# Tracing a minibinder's interface, swap by swap

The target is a lytic transglycosylase domain-containing protein from Veillonella sp.

Target sequence: MPGLVSATTLENYIATYNPQQASQISYNIIQVSNKYQLDPLLVSSIYSIESKYNNNAVSSAGALGIAQLLPETAMEMGSDPYSIESNIDGGAKYFRMMVDLHANKGDEKYNYALASYNAGPGNVVDSIPSYTYGYIQDVNDEYLHQKSIITDISSTYSIKPIVGNNNSIETNPINSATDKQRLLAKLQLLKKLYELKANIH

Starting minibinder: MRPLRFDDPADRAVVREAFRALRIETNALRSGLTDPAEQAAVIEKERRVFHAMLPLVRSDPGDVDPDDVEDLLDAIEDLLAS

Here is the predicted structure of the unmutated complex.
Amino acid sequence: MPGLVSATTLENYIATYNPQQASQISYNIIQVSNKYQLDPLLVSSIYSIESKYNNNAVSSAGALGIAQLLPETAMEMGSDPYSIESNIDGGAKYFRMMVDLHANKGDEKYNYALASYNAGPGNVVDSIPSYTYGYIQDVNDEYLHQKSIITDISSTYSIKPIVGNNNSIETNPINSATDKQRLLAKLQLLKKLYELKANIH
Amino acid sequence: MRPLRFDDPADRAVVREAFRALRIETNALRSGLTDPAEQAAVIEKERRVFHAMLPLVRSDPGDVDPDDVEDLLDAIEDLLAS
């Protein structure tokens, strides 16, 4: 094509998905990327794939907001997943932790981090599960697209291609808690809260 | 009868499992609904529970406000009544 579509900003790119909140979202992506030493276009690409920058997004598994944080993950990150600024911060913090967890993987560490972000770190121990390959490919494709059209952001992330196909189911592992396990967890929560209440008195 | 502490690994595990259990229950509630307004109402109750838990998880044990405990219990009861 004669020239790419006119050079655009991160804000204008996000506005194609979420015009009302694009300014807030782009600003916070830049801030948290600096804070956690991440490529802002990689963070943006993760959030594009996770939610299309919609902080009202709720997955079937209960993942919340722009970064698609599970409530328990948000709590561990010290994040309020219902706040745009805090959801974006928690997602970047979580991704930084996944990158650091896999520091020993050399130039594969970002693929391991993406797999861990998608599937949970407990499912990414010695190898990247093939059911996460589609997610990793989607994020990397999105990154290449954003890098090609967004000119107001410096980019440093180097993609290590992941090679795989659709031999496995491309899904996040679903928690397999049974109805009985759910009831026991509710009872444990209530018991702990009553113990806390009694201790205060 | 010890208070929950976020910096205690055993208490973090209990809190993590509590939030996970809450997520599983609210997913079940939402998946049974087809009306977006009803789904949004469940999400707001989830949000209320999450926000009621934060002060308890983040407080030092001696600083826990009994009103915060009551608020959390009320939010959970309201959610589970859905």

Every structure and every change in binding described here is computed rather than measured.

## 1. What comes of isoleucine in place of the binder's Val14 and glutamine in place of Glu46?

Prediction: The mutant far outperforms the starting design in silico and becomes the baseline. On helix 1, Val14 touches only the target's Lys192, while the larger isoleucine also reaches Gln188 and Leu189, plausibly improving hydrophobic packing. Position 46, on helix 2, grazes the target's Tyr82 either way. Neither swap can claim the gain alone.

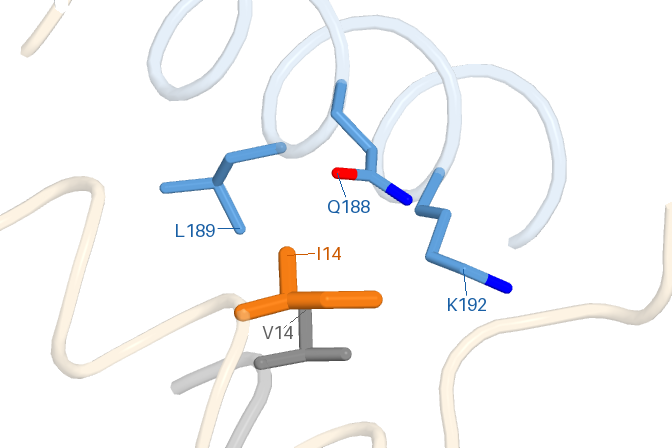
Isoleucine (orange) in place of Val14 (gray), beside the target's Gln188, Leu189 and Lys192 (blue). Throughout, dashed lines are the polar contacts of just the one model drawn; only those that persist from model to model count as bonds in the text.

## 2. What about glutamine in place of Leu4 and tryptophan in place of Gln46?

Prediction: It underperforms the baseline badly, with no dependable bound structure. Leu4, in the opening loop, rests against the target's Lys192. Polar glutamine may suit lysine's hydrocarbon stem less well, or tryptophan may crowd the target's Tyr82.

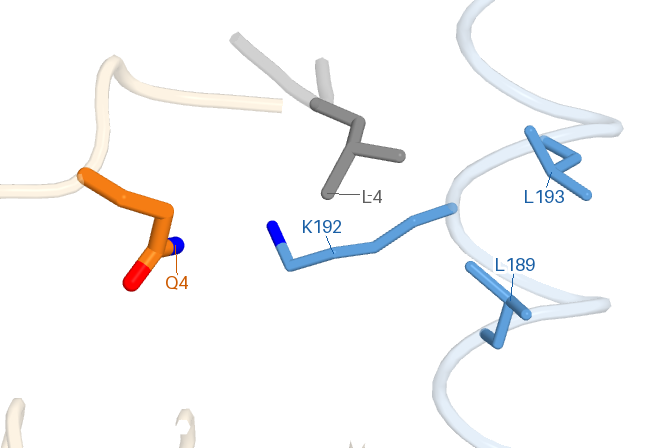
Glutamine in place of Leu4, overlaid on the earlier pose near the target's Leu189, Lys192 and Leu193.

## 3. How does the binder take tyrosine in place of Pro3 and arginine in place of Phe50?

Prediction: The mutant falls far below the baseline, and its placement is uncertain. Pro3, in the loop, hardly meets the target, but Phe50 on helix 2 sits against the target's Pro71, Ala74, Met75, Pro81 and Tyr82. A charge in that largely nonpolar patch is the likelier problem.

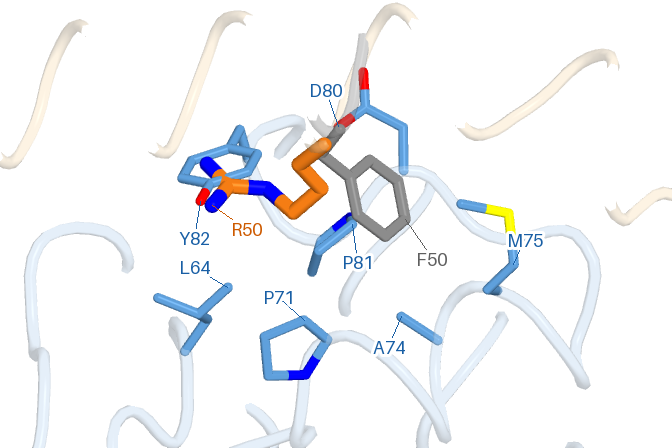
Arginine in place of Phe50, overlaid on the earlier pose near the target's Pro71, Met75 and Tyr82.

## 4. What follows from asparagine in place of Arg16 and tyrosine in place of Arg47?

Prediction: This pair underperforms by a wide margin, giving no reliable pose. Arg16 on helix 1 forms a salt bridge with the target's Glu76, which neutral asparagine cannot do. Arg47 on helix 2 leans on the target's Tyr82, where a rigid ring might fit poorly.

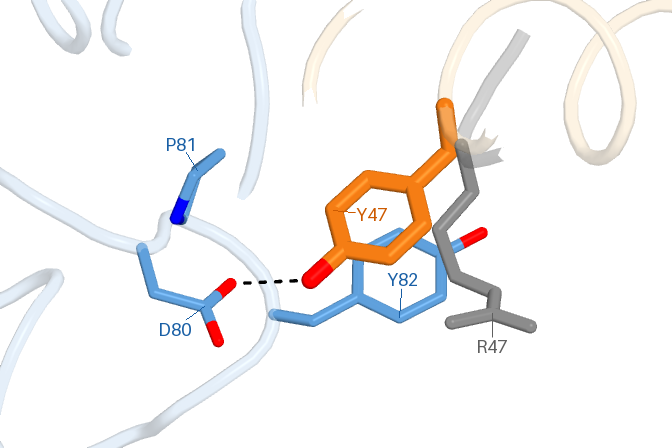
Tyrosine in place of Arg47, near the target's Asp80, Pro81 and Tyr82.

## 5. What happens with arginine in place of Met1 and alanine in place of Leu4?

Prediction: The mutant underperforms the baseline. In the opening loop, Met1 touches the target's Lys192 and Glu195, whereas arginine only brushes Asn199. Alanine loses Leu4's contact with the target's Lys192. Together, the swaps seem to strip nonpolar cover from that lysine.

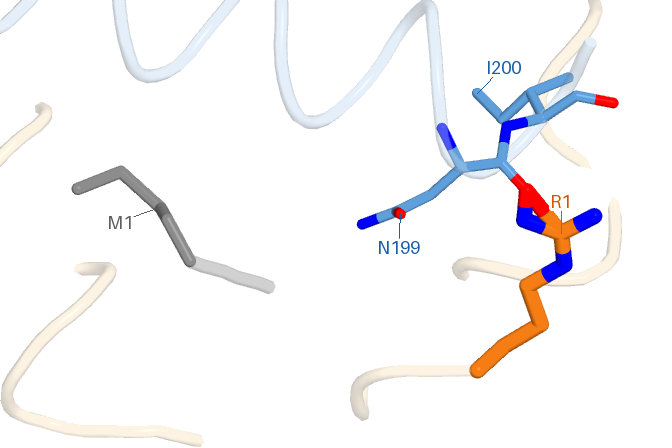
Arginine in place of Met1 near the target's Asn199 and Ile200, with the earlier binder overlaid on the new pose.

## 6. And alanine in place of Glu25 with isoleucine in place of Asn27?

Prediction: A large drop follows, and the model cannot settle on a complex. On helix 1, Glu25 makes salt bridges with the target's Arg182 and Lys186, while Asn27 only skims the target's Ser60, Ala61 and Gly62. Losing the acid is a plausible cause.

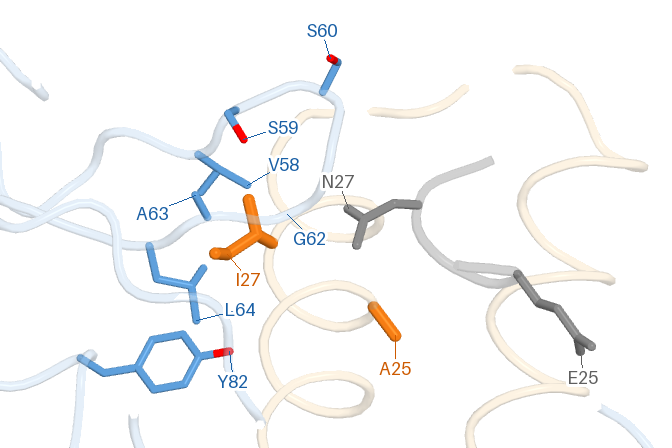
Isoleucine in place of Asn27 and alanine in place of Glu25, overlaid on the earlier pose near the target's Ser60, Gly62 and Tyr82.

## 7. How do lysine in place of Arg47 and isoleucine in place of Leu72 fare?

Prediction: The mutant outperforms the baseline by a wide margin and replaces it, so both swaps carry forward. Lysine keeps the positive charge and the contact with the target's Tyr82. On helix 3, isoleucine meets the target's Leu193 just as leucine does. These unchanged contacts do not explain the gain.

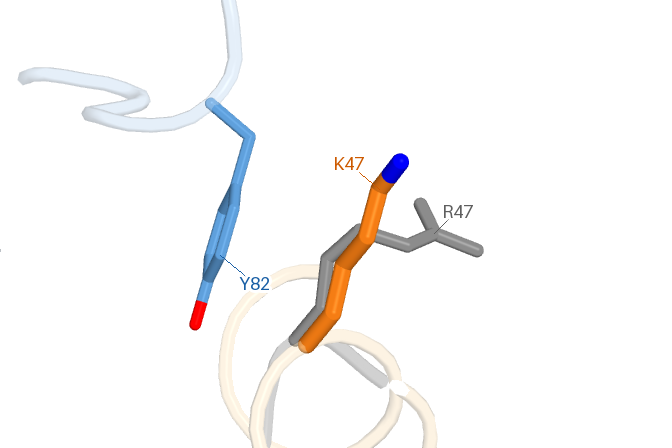
Lysine in place of Arg47, beside the target's Tyr82.

## 8. What results from glutamate in place of Arg23 and glutamine in place of Glu25?

Prediction: It lands far behind the new baseline, without a trustworthy pose. Arg23 on helix 1 hydrogen-bonds to the target's Ala61 backbone and Asn175, and forms a salt bridge with its Glu72. Glutamate would be expected to repel that acid, while glutamine gives up Glu25's two salt bridges.

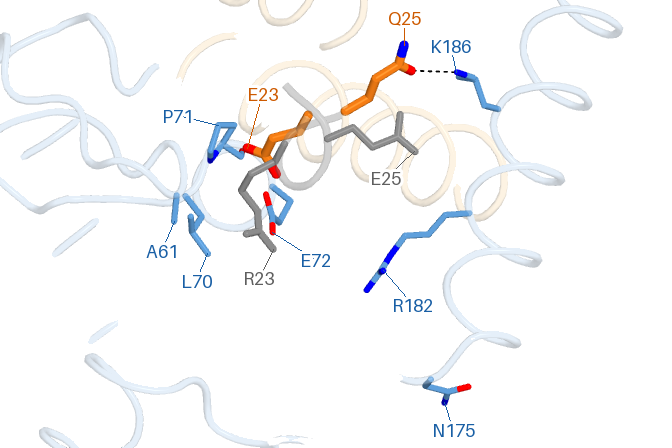
Glutamate in place of Arg23 and glutamine in place of Glu25, near the target's Glu72, Arg182 and Lys186.

## 9. What about tryptophan in place of Phe50 and isoleucine in place of Leu73?

Prediction: The mutant underperforms heavily. Tryptophan touches the same target residues as Phe50, and position 73 on helix 3 still meets the target's Leu193 and Tyr194. Elsewhere, the binder's Arg23 stops packing against the target's Ala61. A shape mismatch is possible, but the contacts give no clear cause.

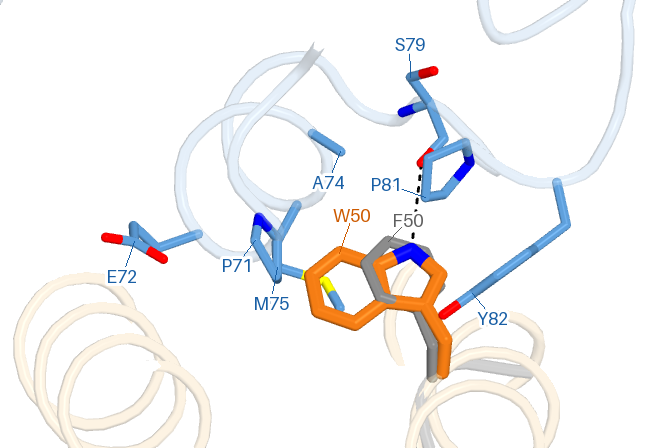
Tryptophan in place of Phe50, among the target's Pro71, Met75, Pro81 and Tyr82.

## 10. What if tryptophan in place of Phe50 comes with glutamate in place of Ile24?

Prediction: The baseline comes out far ahead. Glutamate on helix 1 trades Ile24's packing against the target's Asn175 and Arg182 for a salt bridge with Arg182. Tryptophan again keeps Phe50's partners. Its presence in two poor mutants suggests the ring is too bulky, though it is never tested alone.

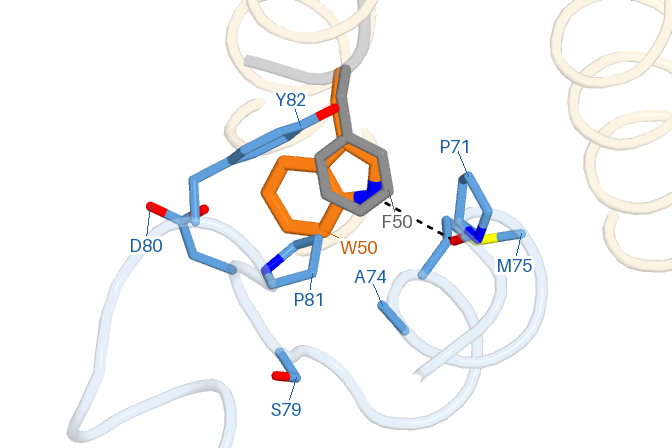
Tryptophan in place of Phe50, near the target's Ala74, Met75 and Tyr82.

## 11. How does glutamate in place of Ile24 do alongside leucine in place of Met53?

Prediction: The mutant underperforms, though less severely than the previous one. Glutamate again pairs with the target's Arg182 at the cost of packing, and an exposed salt bridge may be poor compensation. On helix 2, position 53 shifts from the target's Met75 to its Leu189.

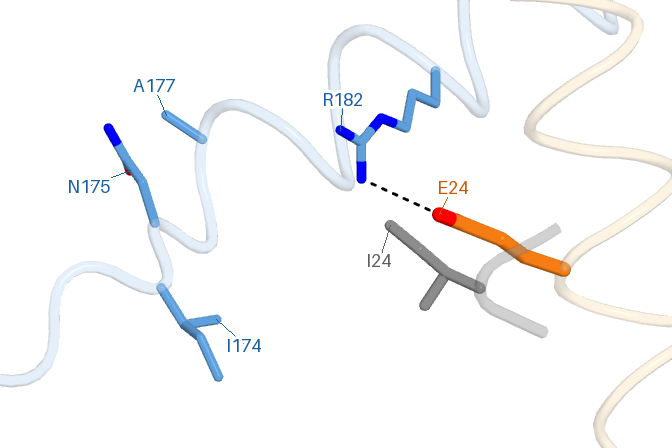
Glutamate in place of Ile24, near the target's Asn175 and Arg182.

## 12. What comes of isoleucine in place of Arg16 and tyrosine in place of Glu17?

Prediction: These helix 1 swaps underperform sharply. Isoleucine touches the target's Met75 and Glu76 but loses Arg16's salt bridge, while position 17 remains at the fringe of the target's Ala185. As with asparagine in mutant 4, the missing positive charge may be responsible.

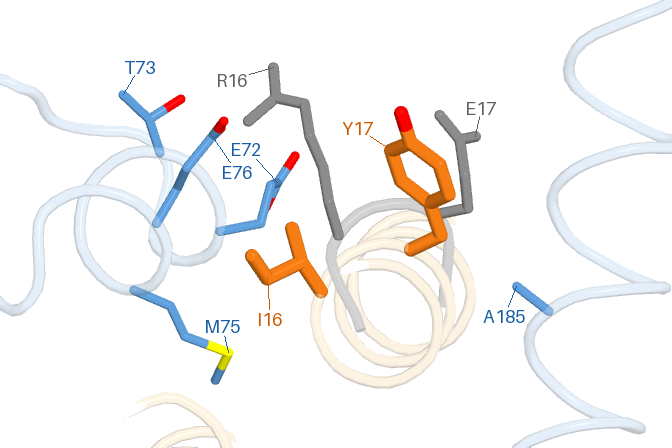
Isoleucine in place of Arg16 and tyrosine in place of Glu17, near the target's Met75, Glu76 and Ala185.

## 13. And valine in place of Ile14 with glutamine in place of Arg20?

Prediction: The result is far below the baseline. On helix 1, valine still reaches the target's Gln188 and Leu189, and glutamine still touches its Glu72. However, the binder's Glu25 loses its salt bridge with the target's Arg182. Less nonpolar bulk, or less positive charge near Glu72, could contribute.

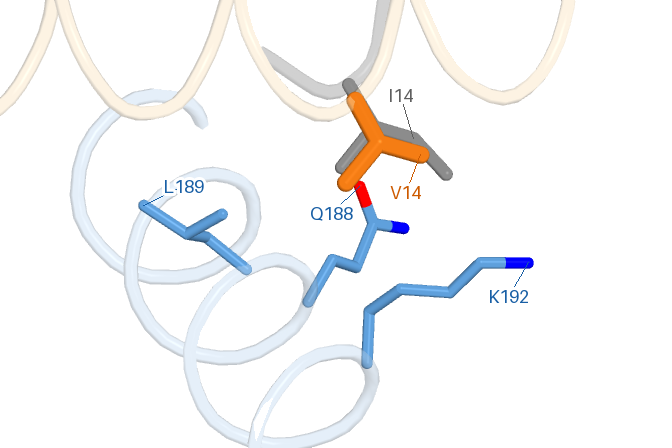
Valine in place of Ile14, beside the target's Gln188, Leu189 and Lys192.

## 14. What happens with phenylalanine in place of Arg23 and isoleucine in place of Val69?

Prediction: The mutant underperforms by a long way, and its binding position is unresolved. Val69 on helix 3 contacts the target's Leu196 and Lys197, and isoleucine is a modest enlargement. Phenylalanine is the stronger suspect, since it cannot supply Arg23's hydrogen bonds or salt bridge.

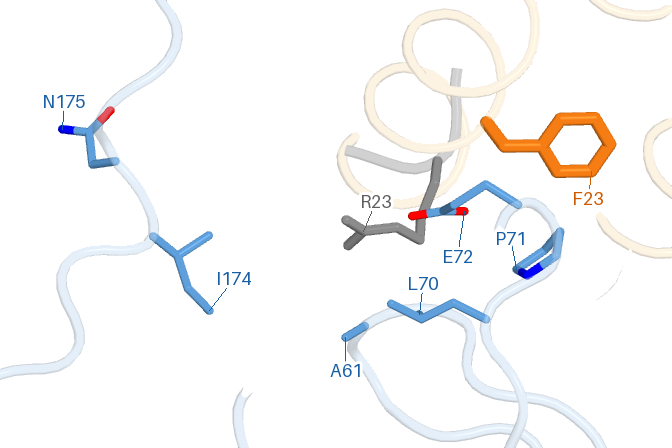
Phenylalanine in place of Arg23, near the target's Ala61, Glu72 and Asn175.

## 15. How do valine in place of Phe19 and arginine in place of Ile24 fare?

Prediction: They underperform the baseline. On helix 1, valine keeps Phe19's contacts with the target's Glu72 and Met75 and adds Pro71, though it offers less surface. Arginine loses Ile24's contact with the target's Asn175 and brings a like charge near its Arg182, which is probably unfavorable.

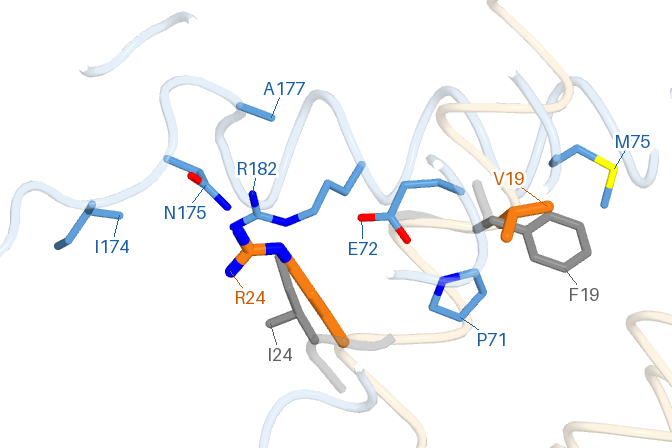
Valine in place of Phe19 and arginine in place of Ile24, near the target's Met75 and Arg182.

## 16. What follows from glutamine in place of Lys47 and alanine in place of Leu54?

Prediction: This helix 2 pair underperforms markedly. Glutamine stays against the target's Tyr82 and adds a backbone hydrogen bond to it, while alanine exchanges Leu54's contact with the target's Asp80 for one with Met75. The lost charge or lost bulk may outweigh the new bond.

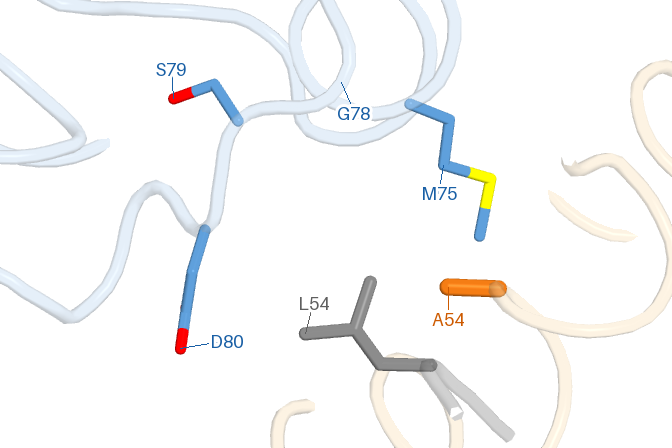
Alanine in place of Leu54, near the target's Met75 and Asp80.

## What this target wants from a binder

The best design is mutant 7, which carries Ile14, Gln46, Lys47 and Ile72. It far outperforms the start in silico, and its interface is modelled with confidence.

Final sequence: MRPLRFDDPADRAIVREAFRALRIETNALRSGLTDPAEQAAVIEKQKRVFHAMLPLVRSDPGDVDPDDVEDILDAIEDLLAS

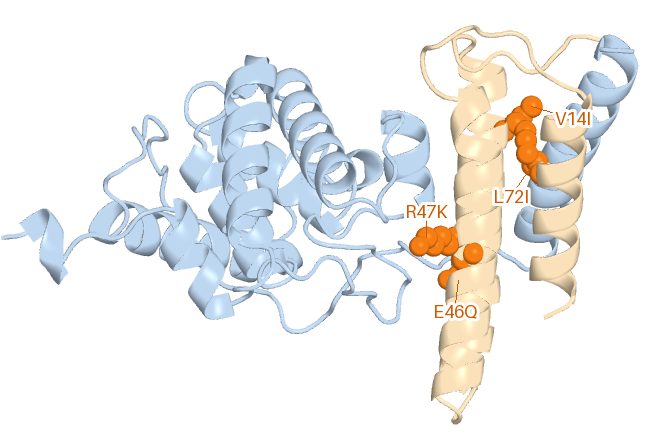
The final complex, with the target pale blue, the binder pale orange and side chains that differ from the start as orange spheres.

Because swaps come in pairs, single-position preferences are inferences. The predictions favor nonpolar packing in two regions. The binder's Phe19, Phe50 and Met53 gather around the target's Met75. Its Leu4, Ile14, Val69, Ile72 and Leu73 line the target's helix from Gln188 to Lys197.

They also favor complementary charges: the binder's Arg16 and Arg23 opposite the target's Glu76 and Glu72, and its Glu25 opposite the target's Arg182 and Lys186. Isoleucine at binder position 24 and lysine at 47 belong to the best combination tried.

The predictions disfavor removing those charges, charging position 24, putting arginine or tryptophan at 50, and making position 4 smaller or polar.